Nanobody side chains at a strand-rich site on CheW

The site on the bacterial chemotaxis protein CheW poses a problem of mixed chemistry. It is built mostly from β-strands, with leucine, isoleucine and valine lying among arginines and glutamates. A binder has to cover the nonpolar surface while accommodating charges of both signs and any exposed backbone groups. Here the binder is a nanobody, numbered sequentially along its chain. All structures are computed, and every change in binding reflects how a structure prediction model rates that variant's interface, with nothing measured.

Target sequence: MNASIHQGNEHAPDGSLGGKYLTFKLGDEEYGVQILKVREIIGLMDITKVPQMPSYVKGVINLRGKVIPVIDLRTKFSLPQVEYTDQTCIIVIDVGGMVGTIVDSVQEVADISGEEIEPPPPMSSEVNSEIILGLAKSKENVKILLDIDKVLDVHQLQNVLDSAETQAEPQA

Starting nanobody: QVQLVESGGGLVQVGGSLRLSCVVSGSKLFIGSVGWYRQAPGKRREMVADIDYGGGTDYAGSVKGRFTISRDNAKKTSYLQMNNVKPEDTGVYYCRLNELRTYWGQGTQVTVSS

Here is the predicted structure of the unmutated complex.
Amino acid sequence: MNASIHQGNEHAPDGSLGGKYLTFKLGDEEYGVQILKVREIIGLMDITKVPQMPSYVKGVINLRGKVIPVIDLRTKFSLPQVEYTDQTCIIVIDVGGMVGTIVDSVQEVADISGEEIEPPPPMSSEVNSEIILGLAKSKENVKILLDIDKVLDVHQLQNVLDSAETQAEPQA
Amino acid sequence: QVQLVESGGGLVQVGGSLRLSCVVSGSKLFIGSVGWYRQAPGKRREMVADIDYGGGTDYAGSVKGRFTISRDNAKKTSYLQMNNVKPEDTGVYYCRLNELRTYWGQGTQVTVSS
């Protein structure tokens, strides 16, 4: 038994976090984002590089006439880069604007009860606790549930994108 | 194997209404965008409407205000409600799911007669 369960008998998985999650892989680890944040998934398509962007911003894609920035989560999480495969895909997420996120593979839409979600363990880094909603344990694995708004930090991303666009191209 | 099956096509009078359905089977996810496209004889297939998983929609200018796309994620189904139809709406209507790959249905004929 996890210590948090025994400590609280009833505490403290946050029942407000229960619901549907889209799960995906980066390396050997499985992650989840709340499905309500997901606009669609697509296969890889040509990414147009934009100069003078942070390394985790791979560029932009044209999705049915909309220009959407694309972020590489492996780079954002300081994970080793790997070559893309036919399982590599882009999850389009709404974080106050549409952002594409490259992941190794999408697994499933999982229905995760709030009772299955434990708080993240004490971590040495304050950043890790801010970006993780919790850990969902199942019979075989642990899913790292991300607070995707904080992972992307929409204000920081907008500032970076606005600065690069101002220097690179005139805007209407 | 992912399959898309359109239904609901047929003959409709000018100014009338018709509702098309697209049922998707074989997808465990169904979080890709769904689009409706049409092709008149001798013309290229053109986008009519598109809907993402969260309900965001986009319409061709020629149908805006007359057609409504929707989706039922639990039933893995999309609908195209066609109101106030015009002769130029005649064609074969195709459903498209864009999810890791692009999948197309075989189409359903809509014919608008006066």
């Amino acid at each position: 038994m996890n210590a948090s369960i025994h400590q609280g008998n009833e505490h403290a998985p946050d029942g407000s976090l229960g619901g549907k999650y889209l799960t995906f892989k980066l390396g050997d680890e499985e992650y989840g984002v709340q499905i309500l944040k997901v606009r669609e998934i697509i296969g890889l398509m040509d990414i147009t590089k934009v100069p003078q962007m942070p390394s985790y911003v791979k560029g932009v894609i044209n999705l049915r006439g909309k220009v959407i920035p694309v972020i590489d989560l492996r780079t954002k999480f300081s994970l080793p880069q790997v070559e893309y495969t036919d399982q590599t895909c882009i999850i389009v997420i709404d974080v106050g604007g549409m952002v594409g996120t490259i992941v190794d593979s999408v697994q499933e839409v999982a229905d995760i009860s709030g009772e299955e979600i434990e708080p993240p363990p004490p971590m040495s880094s304050e950043v890790n606790s801010e970006i993780i909603l919790g850990l969902a344990k199942s019979k075989e694995n642990v899913k790292i549930l991300l607070d995707i708004d904080k992972v992307l930090d929409v204000h920081q991303l907008q500032n970076v994108l606005d600065s690069a666009e101002t220097q690179a191209e005139p805007q209407a | 194997q992912v399959q898309l099956v359109e239904s609901g096509g047929g003959l409709v009078q000018v100014g009338g209404s018709l509702r098309l359905s697209c049922v998707v089977s074989g997808s465990k996810l169904f979080i890709g965008s769904v689009g409706w496209y049409r092709q008149a004889p001798g013309k290229r297939r053109e986008m009519v409407a598109d809907i993402d998983y969260g309900g965001g929609t986009d319409y061709a200018g020629s149908v805006k205000g007359r057609f409504t796309i929707s989706r039922d994620n639990a039933k893995k189904t999309s609908y195209l409600q066609m109101n106030n139809v015009k002769p130029e709406d005649t064609g074969v209507y195709y459903c498209r799911l864009n999810e890791l790959r692009t999948y197309w249905g075989q189409g359903t004929q809509v014919t608008v007669s006066s």

In the starting model, the binder's CDR1 lays L29 against target V106 and E108, and I31 against target L22 and I41. In CDR2, D50 forms a salt bridge with target R64, D52 rests against target R39, and Y53 contacts target I35 while its backbone hydrogen-bonds to that of R39. From CDR3, E99 meets target I41 and L100 meets target C89. Each trial makes its replacements in the best design so far, called the reference, and is compared with it.

Trial 1. S33N replaces a CDR1 serine that only grazes target E40 and R64. The result is a large predicted gain, and this variant becomes the reference. The asparagine makes much the same light contacts, and binder D50 actually loses its salt bridge to R64. A neutral amide is chemically reasonable between an acid and a base, but the contacts do not explain a gain of this size.

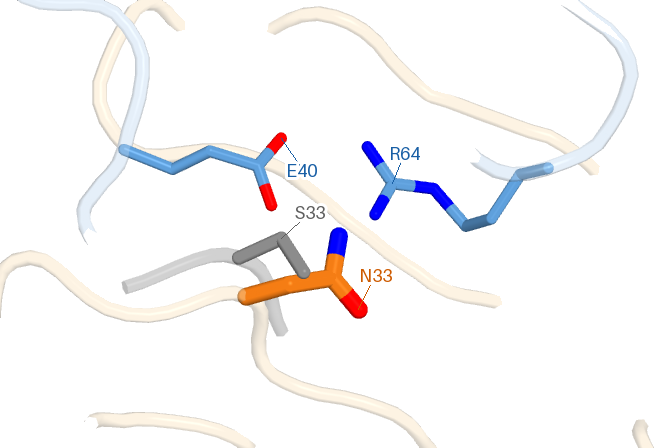
S33N beside target E40 and R64, with the old side chain in gray, the new one in orange and target residues in blue. Throughout, dashed lines are the polar contacts of just the one model drawn; a bond that most other predictions lack is treated as absent in the text.

Trial 2. L29R puts a charged side chain in place of the CDR1 leucine lying against target V106 and E108. Predicted binding is greatly reduced, and the reference stands. The model no longer places the nanobody with confidence, so there are no new contacts to interpret. Arginine could in principle pair with E108, but the position probably depends more on nonpolar contact around V106.

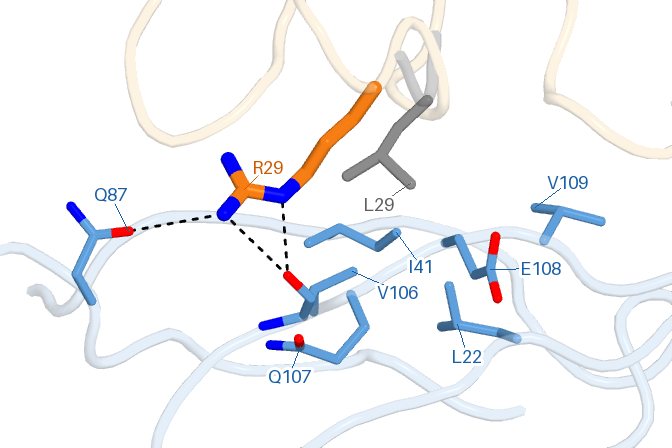
L29R with target L22, I41, Q87, V106, Q107, E108 and V109.

Trial 3. N33T exchanges the asparagine, in light contact with target E40 and R64, for a β-branched threonine. This brings a large predicted loss, and N33 stays. The threonine sits against E40 and hydrogen-bonds both to it and to the backbone of target R39. Meanwhile binder I31 loses contact with E40, and binder Y53 loses its backbone hydrogen bond to R39. The new local bonds seem to come at the expense of the neighboring fit.

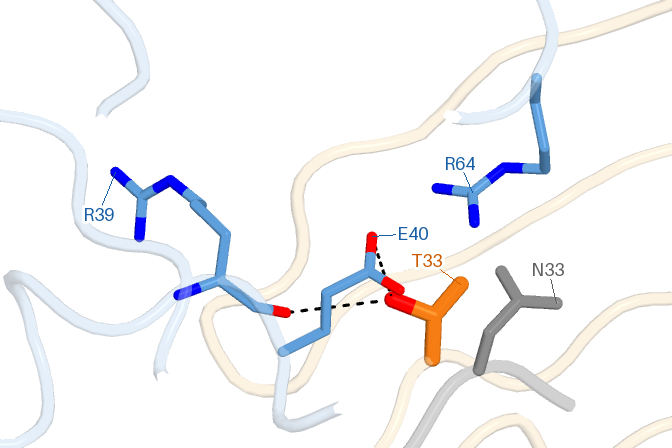
N33T with target R39, E40 and R64.

Trial 4. D50S/Y53R changes CDR2, where D50 now only brushes target R64 and Y53 lies against target I35, with a backbone hydrogen bond to R39. Predicted binding falls sharply, so neither replacement is kept. S50 remains marginal to R64, R53 preserves both of the tyrosine's interactions, and binder D58 picks up a salt bridge with R64. Arginine may cover I35 less well than an aromatic ring, but the contacts show no clear defect and the two effects cannot be separated.

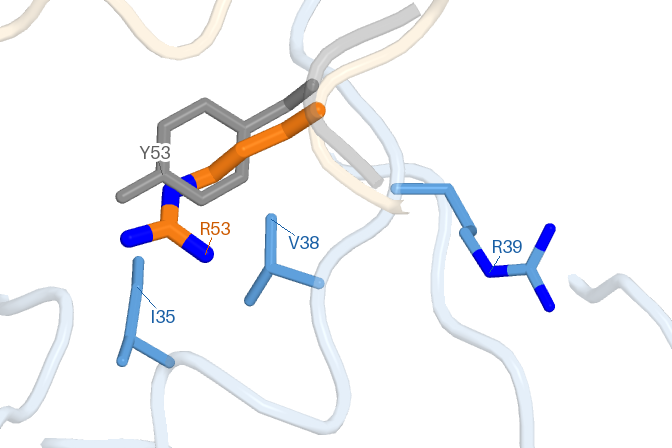
Y53R with target I35, V38 and R39.

Trial 5. D50E/Y53Q lengthens the acid near target R64 and puts an amide in place of the ring against target I35. The pair gives a large predicted loss and is dropped. E50 forms a salt bridge with R64, as binder D52 does with target R39. Q53 keeps the tyrosine's contacts and adds hydrogen bonds to the backbone of target I35 and V38. However, binder I31 loses target E40, and binder R96 comes close to the like charge of R64. Those costs or the missing ring may outweigh the added polar bonds, though neither replacement can be singled out.

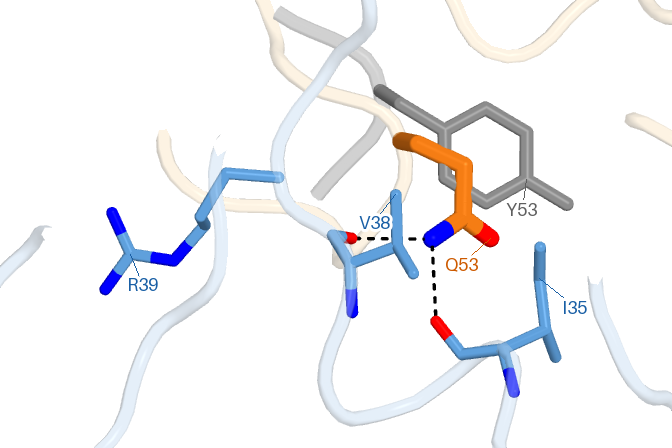
Y53Q with target I35, V38 and R39.

Trial 6. N33T/L100K combines threonine at the position near target E40 and R64 with lysine in place of the CDR3 leucine against target C89. Predicted binding is much reduced, leaving the reference as it is. No reliable binding mode emerges. Burying a lysine near C89 would plausibly be costly, but N33T already gives a large loss alone, so this says little about position 100.

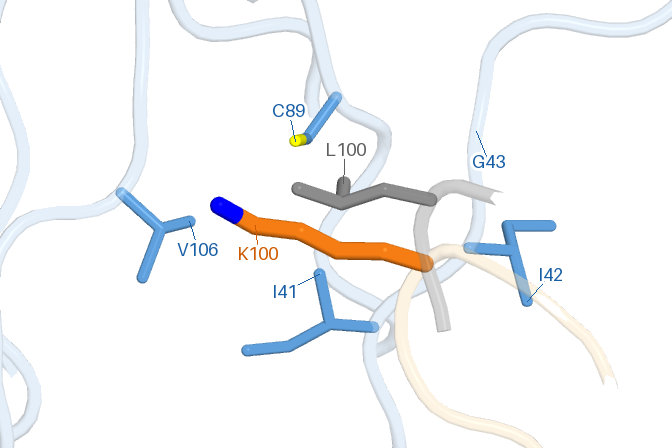
L100K with target I41, I42, G43, C89 and V106.

Trial 7. G54V adds a side chain to a CDR2 glycine that just reaches target R39. The outcome is a clear predicted loss, though milder than the preceding ones, and the glycine is retained. V54 rests against R39, and salt bridges appear from binder D50 to target R64 and from binder D52 to R39. These additions do not account for a loss. One possibility is that the loop needs a backbone conformation that glycine adopts more easily than valine.

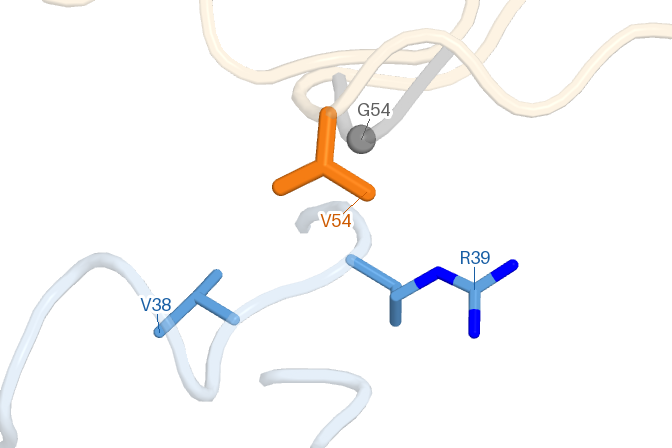
G54V with target V38 and R39.

Trial 8. D52E extends by one methylene a CDR2 aspartate that sits near the like charge of target E40. A large predicted loss follows, and D52 remains. The model cannot settle on a dependable complex. The longer acid might worsen the repulsion or simply fail to fit, but an uncertain structure cannot distinguish these.

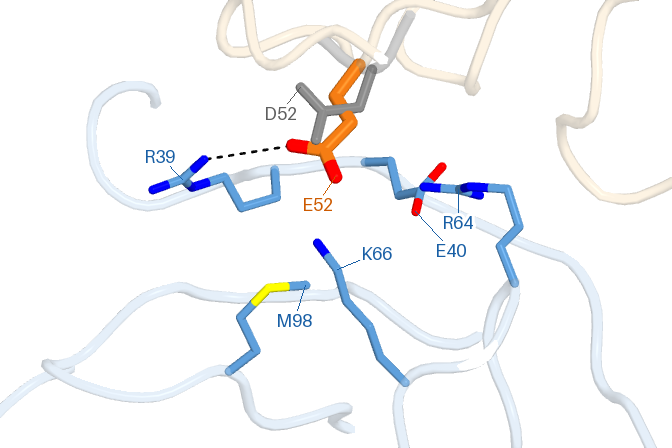
D52E with target R39, E40, R64, K66 and M98.

Trial 9. D52N removes the charge from that same aspartate near target E40 while keeping its size. Predicted binding is strongly reduced, and the aspartate is kept. The placement of the nanobody is again uncertain, so relieving the apparent repulsion brings no benefit. Taken with D52E, this suggests that both short reach and negative charge matter, perhaps because target R39 is also close.

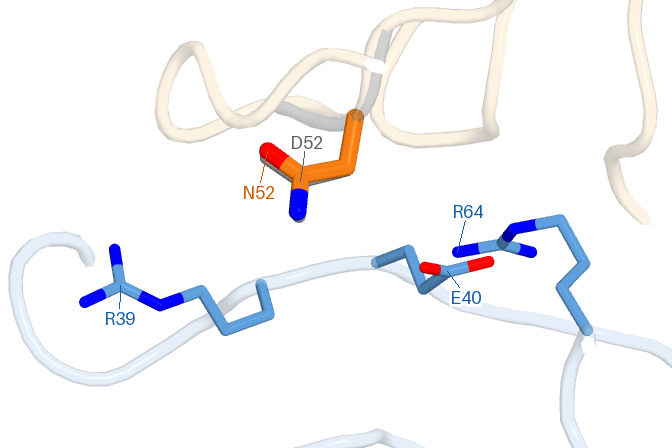
D52N, laid onto the reference pose, with target R39, E40 and R64.

Trial 10. I31L/E99L alters the CDR1 isoleucine nestled among target L22, E40, I41 and V109, along with the CDR3 glutamate against target I41. The predicted loss is large, and neither replacement goes forward. The model yields no trustworthy arrangement of the two chains. Leucine looks suitable for such nonpolar neighbors, so shape may matter beyond hydrophobicity, but either change could be responsible.

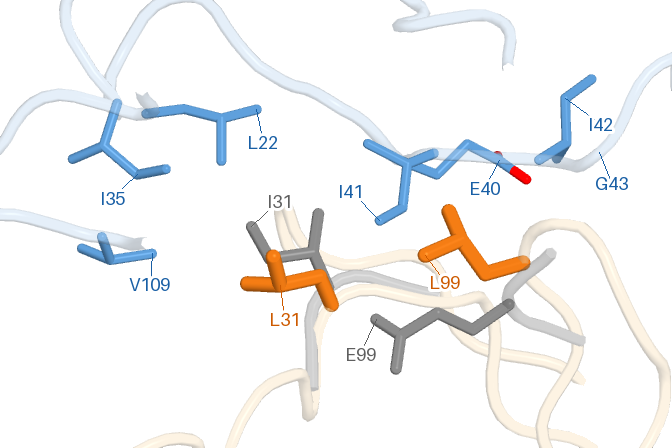
I31L/E99L, laid onto the reference pose, with target L22, I35, E40, I41, I42, G43 and V109.

Trial 11. I31L/G32D makes the same change among target L22, E40, I41 and V109, and puts an acid at the adjacent glycine, which skims I41. Predicted binding drops steeply, and the reference holds. L31 keeps L22 and I41 and forms a backbone hydrogen bond with I41, but no longer lies against E40 or V109. D32 finds no consistent partner, and binder E99 loses I41. The loop appears to fit less completely, whether from the altered branching, the lost glycine or both.

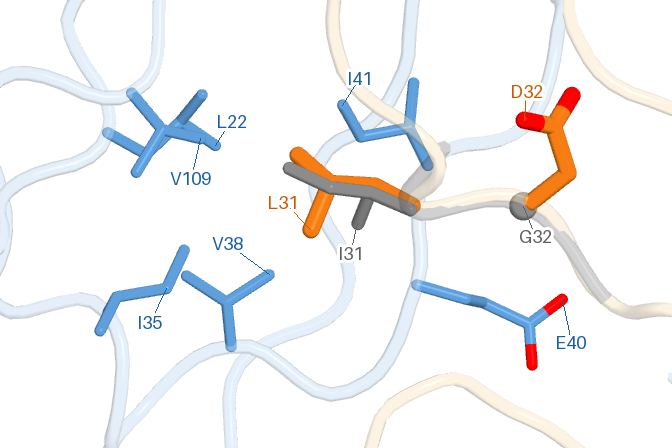
I31L/G32D with target L22, I35, V38, E40, I41 and V109.

Trial 12. I31R replaces only the isoleucine that contacts target L22, E40, I41 and V109. It produces a large predicted loss and is set aside. The docking becomes too uncertain to read. Although E40 offers an opposite charge, the surroundings are mainly aliphatic, and a long charged chain probably suits them poorly. All the variants at this position are consistent with a preference for isoleucine's compact, nonpolar shape.

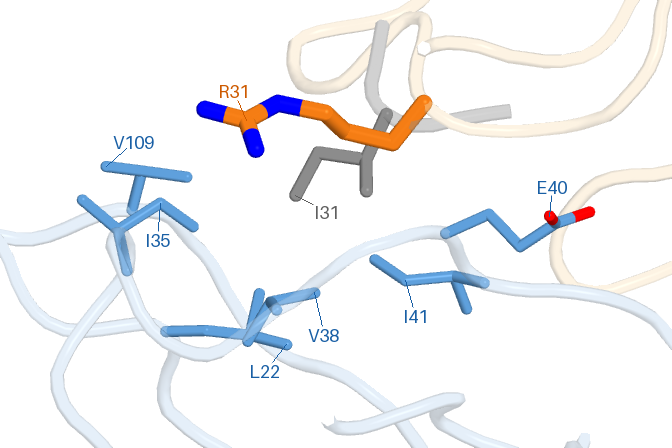
I31R with target L22, I35, V38, E40, I41 and V109.

Trial 13. L29F/T102D enlarges the leucine against target V106 and E108 and changes a CDR3 threonine that has no persistent target contact. Predicted binding is clearly improved, and this variant becomes the reference. F29 keeps the leucine's partners and extends to target L22, I41 and Q107. Binder K28 gains a hydrogen bond to the Q107 backbone, binder I31 reaches target I35, and binder L100 forms a backbone hydrogen bond with I41. D102 makes no steady contact either. Fuller coverage of the nonpolar patch by the ring is a plausible explanation, and agrees with the loss from L29R, but neither replacement is tested alone.

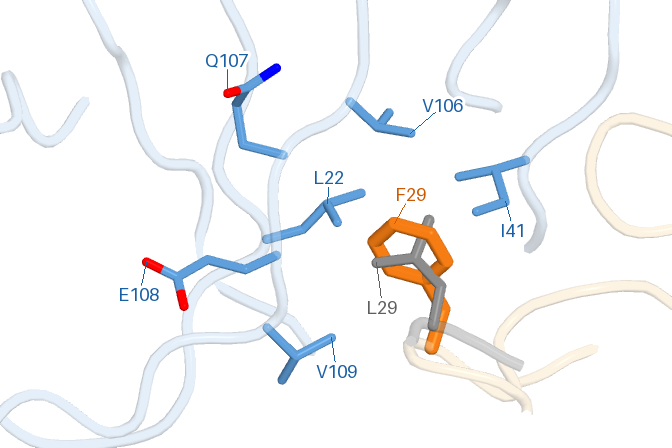
L29F with target L22, I41, V106, Q107, E108 and V109.

Trial 14. N33E introduces an acid at the asparagine, which in this reference rests against target R64. Predicted binding is reduced by a wide margin, so N33 is retained. E33 keeps that contact and makes a salt bridge with R64, but also brings its charge close to target E40. The repulsion may outweigh the pairing. Since neutral serine and threonine also fare worse than asparagine, size and geometry probably matter here as well.

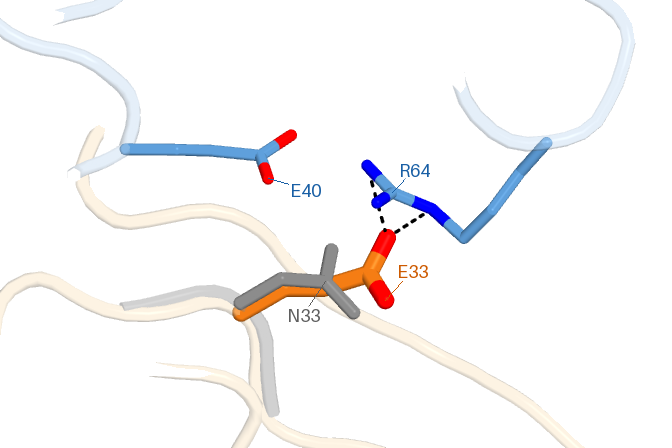
N33E with target E40 and R64.

Trial 15. G32N adds an amide side chain to the CDR1 glycine that lightly touches target E40 and I41. This gives a large predicted loss, and G32 stays. N32 lies against both residues and hydrogen-bonds to the I41 backbone, while binder I31 gains target V109. In exchange, binder K28 loses its bond to target Q107, I31 loses E40, and binder N33 loses target R64. A side chain here seems to unsettle the rest of CDR1, which would also fit the variant carrying G32D.

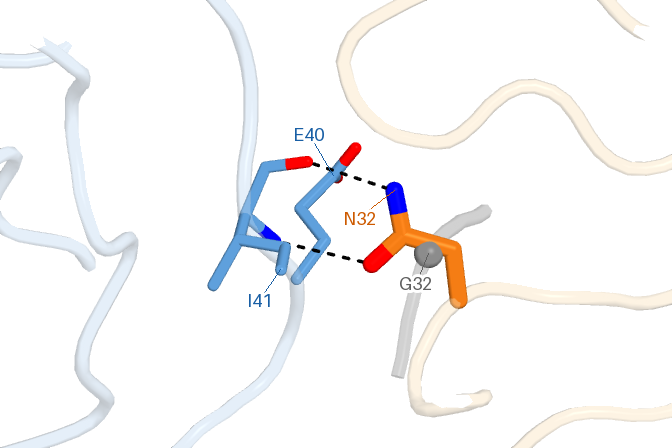
G32N with target E40 and I41.

The best design overall comes from trial 13 and carries L29F/S33N/T102D. It shows a large predicted gain over the start, and its interface is modelled with confidence.

Final nanobody: QVQLVESGGGLVQVGGSLRLSCVVSGSKFFIGNVGWYRQAPGKRREMVADIDYGGGTDYAGSVKGRFTISRDNAKKTSYLQMNNVKPEDTGVYYCRLNELRDYWGQGTQVTVSS

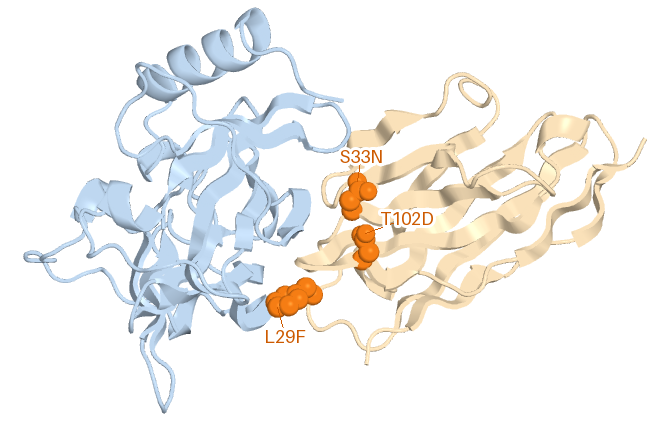
The whole final complex, with the target in pale blue, the binder in pale orange and side chains that differ from the start as orange spheres.

The predictions favor a binder that covers CheW's nonpolar surface while pairing with its backbone. Binder F29 and I31 share target L22 and I41, with the aromatic ring extending to V106 and the isoleucine to I35. Binder L100 covers target I41, I42, C89 and V106, E99 also meets I41, and Y53 lies against I35 and R39, although these three binder positions are only varied alongside others. Hydrogen bonds from binder K28, Y53 and L100 reach the backbone of target Q107, R39 and I41, respectively.

Around target R39, E40 and R64, the predictions favor asparagine at binder position 33 and aspartate at 52, with D50 bridging to R64 in the final model. Glycine is preferred at 32 and 54. The changes to avoid are arginine at 29 or 31, added bulk at those glycines, and even conservative replacements of D52. An extra hydrogen bond or salt bridge is a poor guide to predicted binding at this site, especially when it displaces contacts that neighboring residues already make.